# A nanobody against a bacterial DUF551 protein

A methionine in one strand of this bacterial DUF551 domain-containing protein lies against all three CDRs of the starting nanobody. Nearby are aromatic side chains and loops rich in aspartate and glutamate. Structures and outcomes alike are computed, not measured.

Target: MTDWQSMETAPRDGTAIQAEIPGHGSDNIIAWMSGFADINGDDCSCWVFVEDQEPPSCWTDGVCWERNEDGERSVQPTRWKPLN

Starting nanobody: QVQLVESGGGLVQPGGSLRLSCAASGSISKFQYFGWYRQAPGEQRESVASMLRSRPLNYADSVKGRFTISRDNAKNTVALQMNSLKPEDTAVYYCHAIRVTPTPEDQYWGQGTQVTVSS

A model of the two together, with the target as the first chain:
């Protein structure tokens, strides 16, 4: 039995999690990263892929942008669970 | 545990070039993000160039076409090639690296290296 949790409870300390991303399945391994310059040069904290996986196209360079290279918000993860 | 040390700064004439290097005491292959930042006296720190994994992510508009970020896993360094330097590039330049987590244990800053472009 697998207990998915809402993203509100997801760790934001850089612990890797398994996440469901709409249209991109539920095998996504991501972590919260902060303190880096985003695509526009501004300080950023957001979800990033931390395994060698193909990210959704709107996650430019594997990052969940508030405003990506097309000026749109990256699709957001909806649920998570701890890695085994 | 990991230390970052910048080198390659100095005094240079306008139009000149410098190559900054950031050496790490641990393996840089474990880091997701590298950034070069700069800060002039009385100014806020600003992003100059950044790299996510092995690809350049961002360059400040003021340095595009003149600066190039690169990494060399064999030399365990990250570099900033600075060409066509201008007086407005004068600042202390810092190397920044992030492994994954936002904790102090996973983020590292160098002590900085001074770049001075005399007019």
């Amino acid at each position: 039995m697998t207990d998915w949790q809402s993203m509100e409870t997801a760790p934001r300390d850089g612990t890797a999690i398994q996440a469901e991303i709409p249209g991109h399945g539920s095998d996504n391994i991501i972590a919260w990263m902060s303190g880096f310059a985003d695509i526009n040069g501004d300080d950023c904290s957001c979800w990033v892929f931390v395994e060698d996986q193909e990210p959704p196209s709107c996650w430019t360079d594997g990052v969940c942008w508030e405003r990506n290279e097309d000026g749109e918000r990256s699709v957001q993860p909806t649920r998570w669970k701890p890695l085994n | 545990q990991v230390q970052l040390v910048e080198s390659g700064g100095g005094l240079v004439q306008p139009g000149g070039s410098l190559r900054l290097s950031c050496a790490a005491s641990g393996s840089i292959s474990k880091f997701q993000y590298f950034g070069w930042y700069r800060q002039a006296p009385g100014e806020q720190r600003e992003s100059v160039a950044s790299m996510l994994r092995s690809r350049p992510l961002n360059y400040a508009d003021s340095v595009k076409g003149r600066f190039t970020i690169s990494r060399d896993n064999a030399k365990n360094t990250v570099a900033l090639q600075m060409n066509s330097l201008k007086p407005e590039d004068t600042a202390v330049y810092y190397c920044h690296a992030i492994r994954v987590t936002p904790t102090p244990e996973d983020q590292y800053w160098g002590q900085g290296t001074q770049v001075t472009v005399s007019s």

Numbering is sequential along each chain, with no antibody scheme. Mutations are all in the binder, and each trial is compared with the working design, the best so far.

## CDR2 and the neighbouring loops

In trial 1, the S50→Y + L52→F + N58→Q variant is predicted to bind less tightly than the starting design. Originally, binder L52 rests on the methionine, target M33, binder N58 touches target I39, and S50 has no stable partner. The variant finds no reliable pose, so contacts cannot explain the loss.

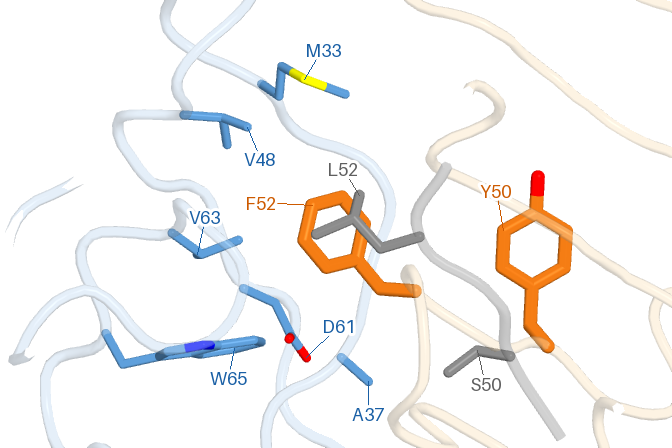
L52→F and S50→Y near target M33, A37 and W65, with old side chains gray, new ones orange and target residues blue. In every panel, a dashed line is a polar contact in that particular model; only those that persist from model to model count as bonds in the text.

In trial 2, N58→M + E105→Q is predicted to improve binding. Binder M58 keeps the contact with target I39, while Q105, unlike the glutamate, lies against target M33 and hydrogen-bonds to S34. Binder R55 also gains a salt bridge to target D61. Removing a negative charge plausibly suits this acidic surface, though neither mutation is isolated. Both enter the working design.

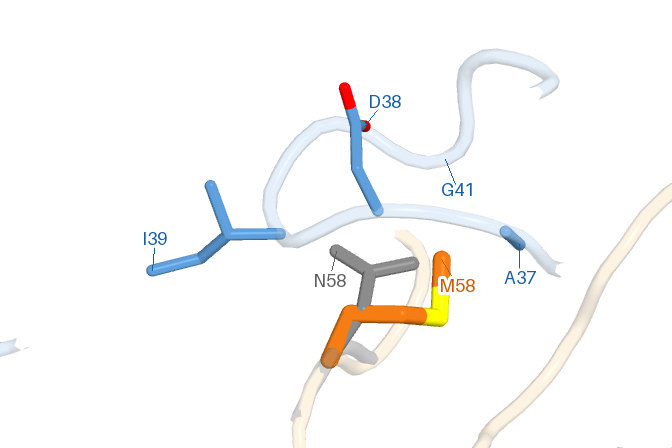
N58→M near target A37, D38 and I39, with the old binder laid onto the new pose.

Trial 3, S50→N + L57→V + I98→F, has its predicted affinity flagged sharply down. In the working design, binder S50 grazes target A37, L57 spans target D38, I39 and W65, and I98 covers target M33 and F36. Valine has less reach and phenylalanine needs more room, but without a dependable pose these remain guesses.

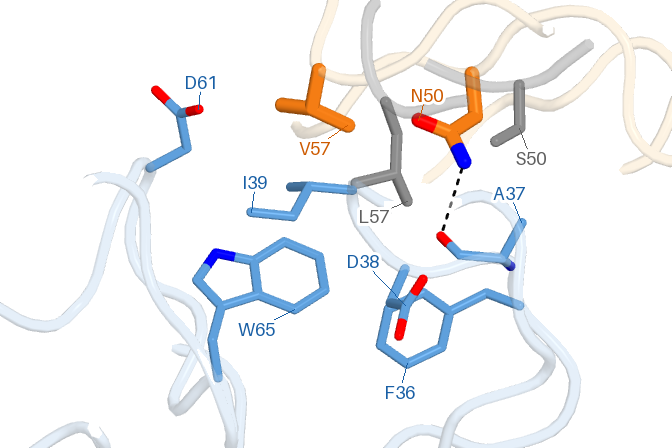
L57→V and S50→N near target A37, D38, I39 and W65.

Trial 4, L52→W + R55→N, pushes predicted binding downward. Binder L52 now sits against target D61, V63 and W65, and R55 pairs with target D61. Asparagine cannot form that salt bridge and tryptophan may be too bulky, although the variant's placement is too uncertain to tell.

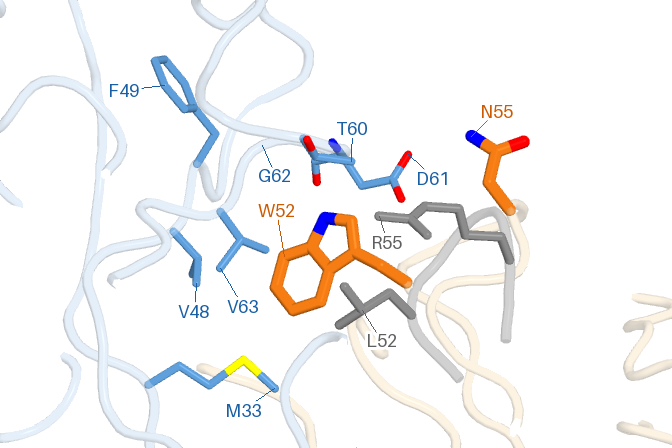
L52→W and R55→N near target M33, D61 and V63.

## Around target E51 and D61

With Q32→N + P102→R in trial 5, the binder's modelled hold tightens. Position 32 still touches target M33. Binder P102 rested on target V50, whereas R102 reaches target E51 and forms a salt bridge. That charge pairing is the likeliest explanation, and both mutations carry forward.

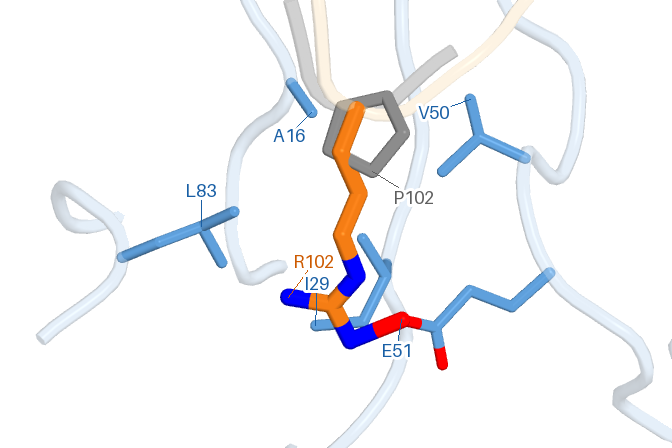
P102→R near target V50 and E51.

In trial 6, the L52→Y + P104→R variant is predicted to bind far less tightly than the working design. Binder L52 had nestled against target D61, V63 and W65, while P104 only brushed target G14. No credible pose emerges to explain the loss, but an added arginine evidently guarantees nothing.

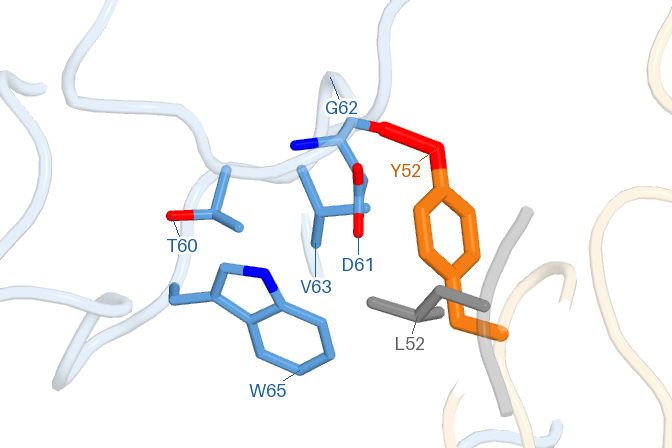
L52→Y near target D61, V63 and W65.

In trial 7, Y33→D + S54→D + R102→D is expected to reduce binding greatly. Binder Y33 had covered target F36 and hydrogen-bonded to the A37 backbone, S54 bonded to target D61, and R102 paired with target E51. The variant has no trustworthy pose. Repulsion is a reasonable inference, since aspartates replace the partners of acidic residues.

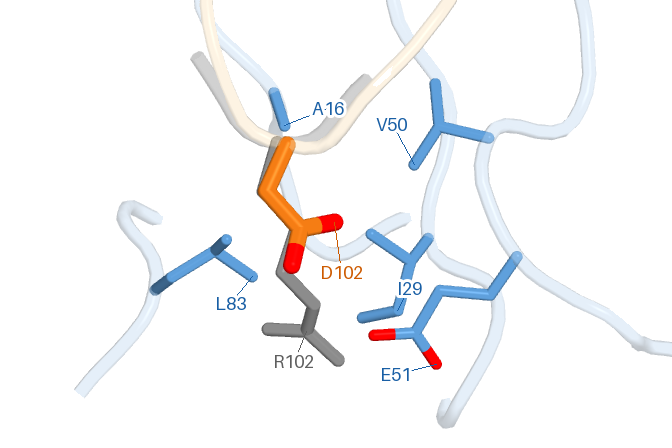
R102→D near target V50 and E51, with the variant laid onto the earlier design's pose.

## The strands around target M33

Trial 8, Y33→W + L52→F + Q105→S, has its predicted affinity flagged far down. Tryptophan lacks the hydroxyl of binder Y33, which bonded to target A37, and serine may fall short of Q105's partner, target S34. Binder L52's site by target W65 also receives a ring. With no settled pose, the cause stays open.

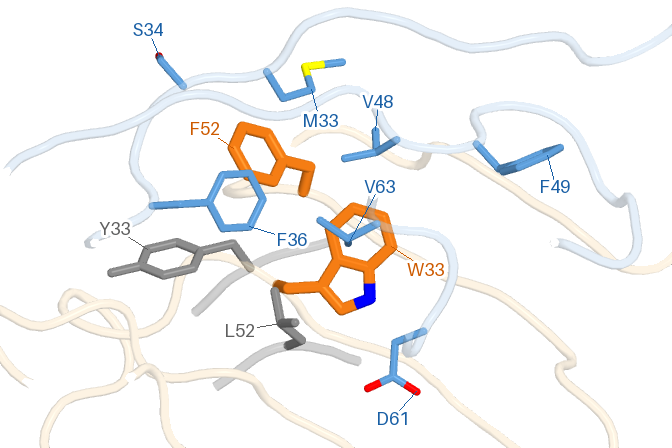
Y33→W and L52→F near target M33, F36 and D61.

Trial 9, P56→R + V100→M + P104→G, pushes predicted binding upward. Binder V100 touched target M33, V48 and V50; M100 keeps M33 and V48 and trades V50 for A31. A flexible, nonpolar side chain plausibly fits this patch well. Binder R56 has no steady partner here, and G104, like the proline, only skims target G14. Binder Y33 gains target M33, while Q107 loses a bond to target S34. All three mutations are kept.

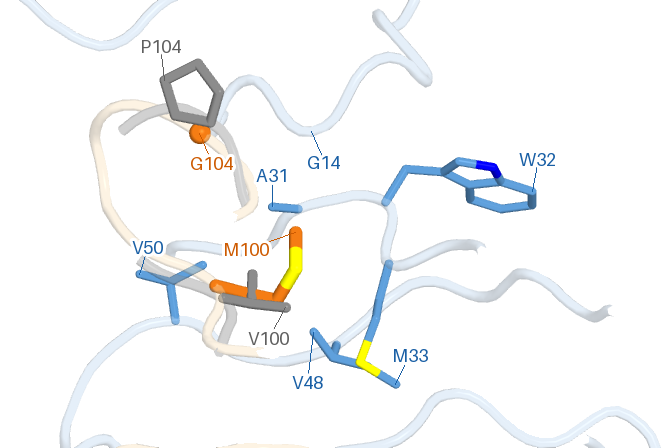
V100→M and P104→G near target G14, A31, M33 and V48.

With S54→T + I98→F in trial 10, the modelled hold loosens greatly. Binder T54 still hydrogen-bonds to target D61 but loses serine's backbone bond to it. F98 adds target G35 to isoleucine's M33 and F36, while binder Y33 loses its bond to target A37. The larger ring may disturb its neighbours.

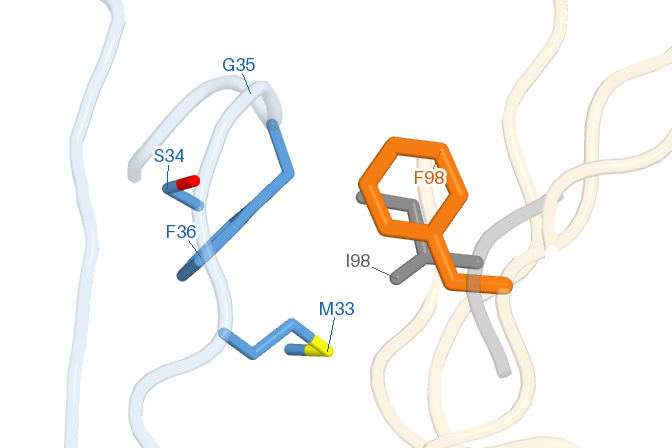
I98→F near target M33, G35 and F36.

In trial 11, the R55→N + I98→P variant is predicted to bind much less tightly. Binder R55 had been lying on target W65 and pairing with E69, and I98 on target M33 and F36. No reliable pose remains. Lost charge and a proline-distorted backbone are both plausible causes.

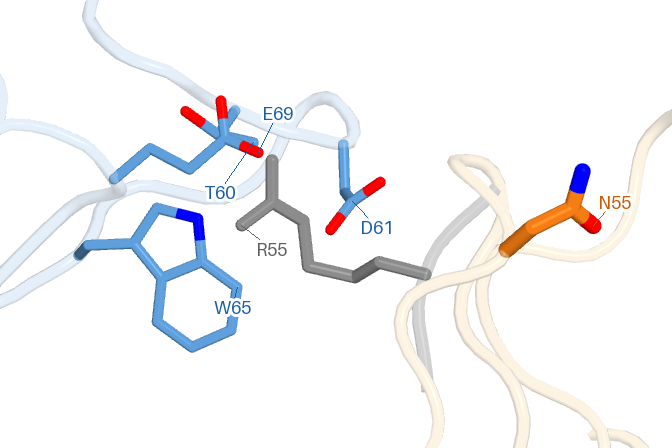
R55→N near target D61, W65 and E69.

In trial 12, L52→F + M100→V + T101→Q is predicted to reduce binding. Binder F52 gives up target V63 but reaches M33 and F36. V100 loses methionine's contact with target A31, and Q101, like threonine, stays marginal. Binder Y33 also loses its bond to target A37, though binder Y37 gains one. The shorter side chain at 100 may contribute.

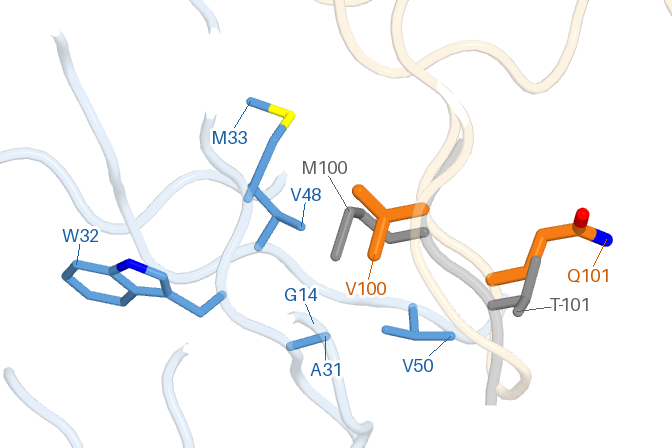
M100→V and T101→Q near target A31, M33, V48 and V50.

## From target F36 to the acidic loops

Trial 13, K30→R + L52→F + D106→Y, has its predicted affinity flagged up. Binder F52 again leaves target V63, keeping D61 and W65 while adding M33, F36 and D38. R30 loses lysine's salt bridge to target D52, and position 106 has no steady contact either way. Binder R56 gains a salt bridge to target D38, and framework S47 a hydrogen bond to target D42. The ring appears to link strand and loop, but its earlier losses suggest that the accompanying mutations matter. All three join the working design.

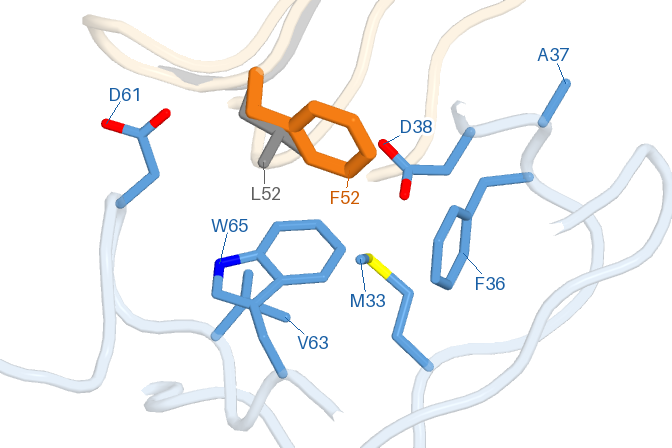
L52→F near target M33, F36, D38, D61 and W65.

Trial 14, N32→Y + Y33→D, pushes predicted binding steeply downward. Binder N32 only grazed target M33, V48 and F49, whereas Y33 engaged target F36 and A37. The variant cannot be placed reliably. As in trial 7, aspartate removes a ring from a nonpolar contact, which may be costly.

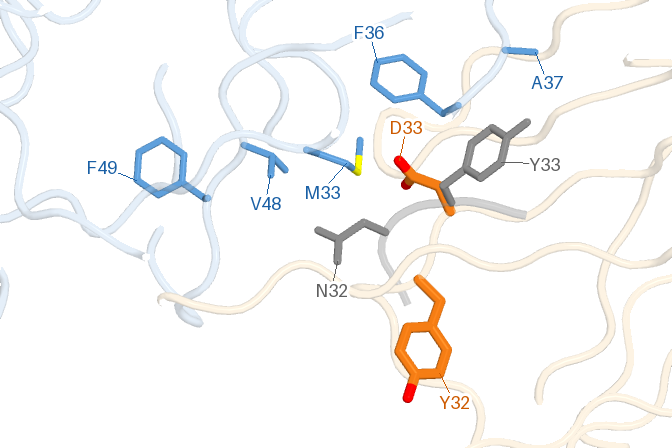
N32→Y and Y33→D near target M33, F36 and A37, with the variant laid onto the earlier design's pose.

With N32→K + M58→F + T101→M in trial 15, the modelled hold loosens markedly. Binder K32 gains a hydrogen bond to the target F49 backbone, and position 101 stays peripheral. F58 leaves methionine's place on target A37 and D38 for N40 and G41. Binder S47 and S50 lose their bonds to target D42 and A37, perhaps displaced by the ring. New salt bridges from binder R55 to target D61 and E69 do not compensate.

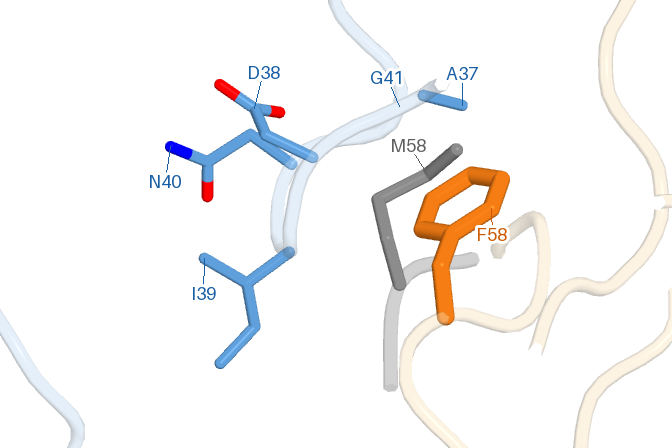
M58→F near target A37, D38, N40 and G41.

In trial 16, the S50→Y + R56→L variant is predicted to bind far less tightly. Binder Y50 lies on target D38 and I39 in place of serine's bond to the A37 backbone. L56 keeps target W65 and a backbone bond to D61, but loses arginine's salt bridges to D38 and E69 and its bond to R67. Binder Y33 and S47 lose hydrogen bonds too. Nonpolar contact seems a poor substitute for this polar network.

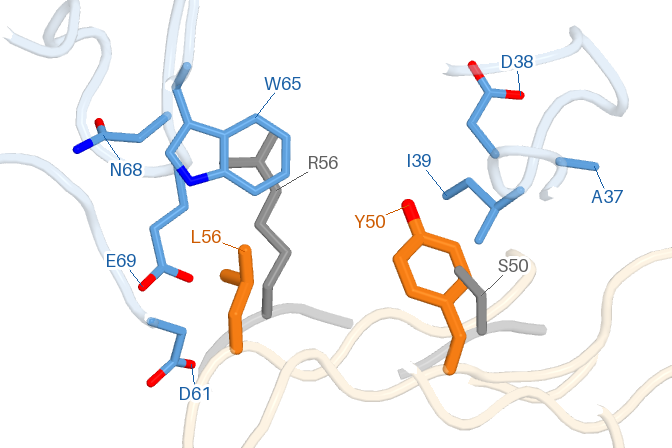
R56→L and S50→Y near target A37, D38, W65 and E69.

In trial 17, Y33→Q + S50→N is expected to reduce binding greatly. Binder Q33 preserves tyrosine's contact with target F36 and its bond to A37, but N50 loses serine's bond and only brushes A37. Binder F52 comes off target M33, and S47 loses target D42. Even modest enlargement at 50, or loss of the ring at 33, may upset the fit.

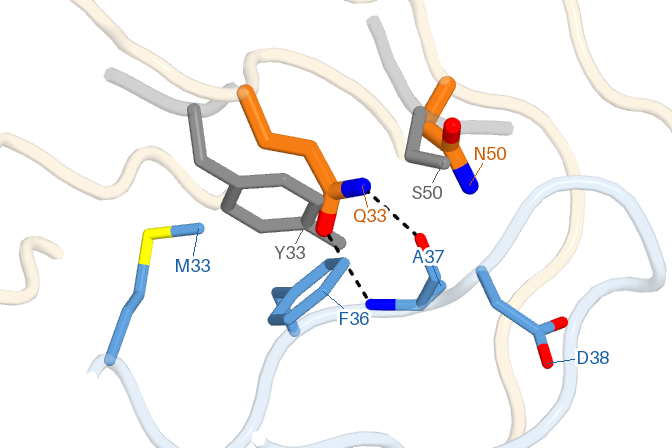
Y33→Q and S50→N near target F36, A37 and D38.

## The whole interface

The best design comes from trial 13. It is predicted to bind far better than the start, with a confidently modelled interface.

Final nanobody: QVQLVESGGGLVQPGGSLRLSCAASGSISRFNYFGWYRQAPGEQRESVASMFRSRRLMYADSVKGRFTISRDNAKNTVALQMNSLKPEDTAVYYCHAIRMTRTGQYQYWGQGTQVTVSS

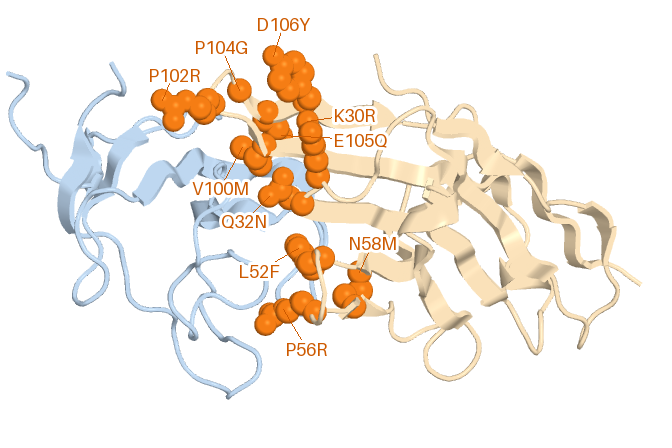
The final complex, with the target pale blue, the binder pale orange and side chains that differ from the start as orange spheres.

The predictions favor nonpolar cover over target M33 and F36, supplied by binder Y33, F52, I98 and M100, with M100 extending to target A31 and V48. Around it they favor polar partners: binder Y33 and a small S50 for the target A37 backbone, S54 for target D61, Q105 for target S34 and S47 for target D42, with a flexible M58 against target A37 and D38. The acidic rim suits arginine, with binder R56 facing target D38 and E69, R102 facing target E51, and R55 beside target D61.

They disfavor aspartate at binder 33, 54 or 102, larger residues at 50, phenylalanine at 58 or 98, and removing the arginines at 55 or 56. Every mutation was tried in combination, so these preferences are inferences, firmest at 33, 50 and 98, where different replacements repeatedly accompany predicted losses.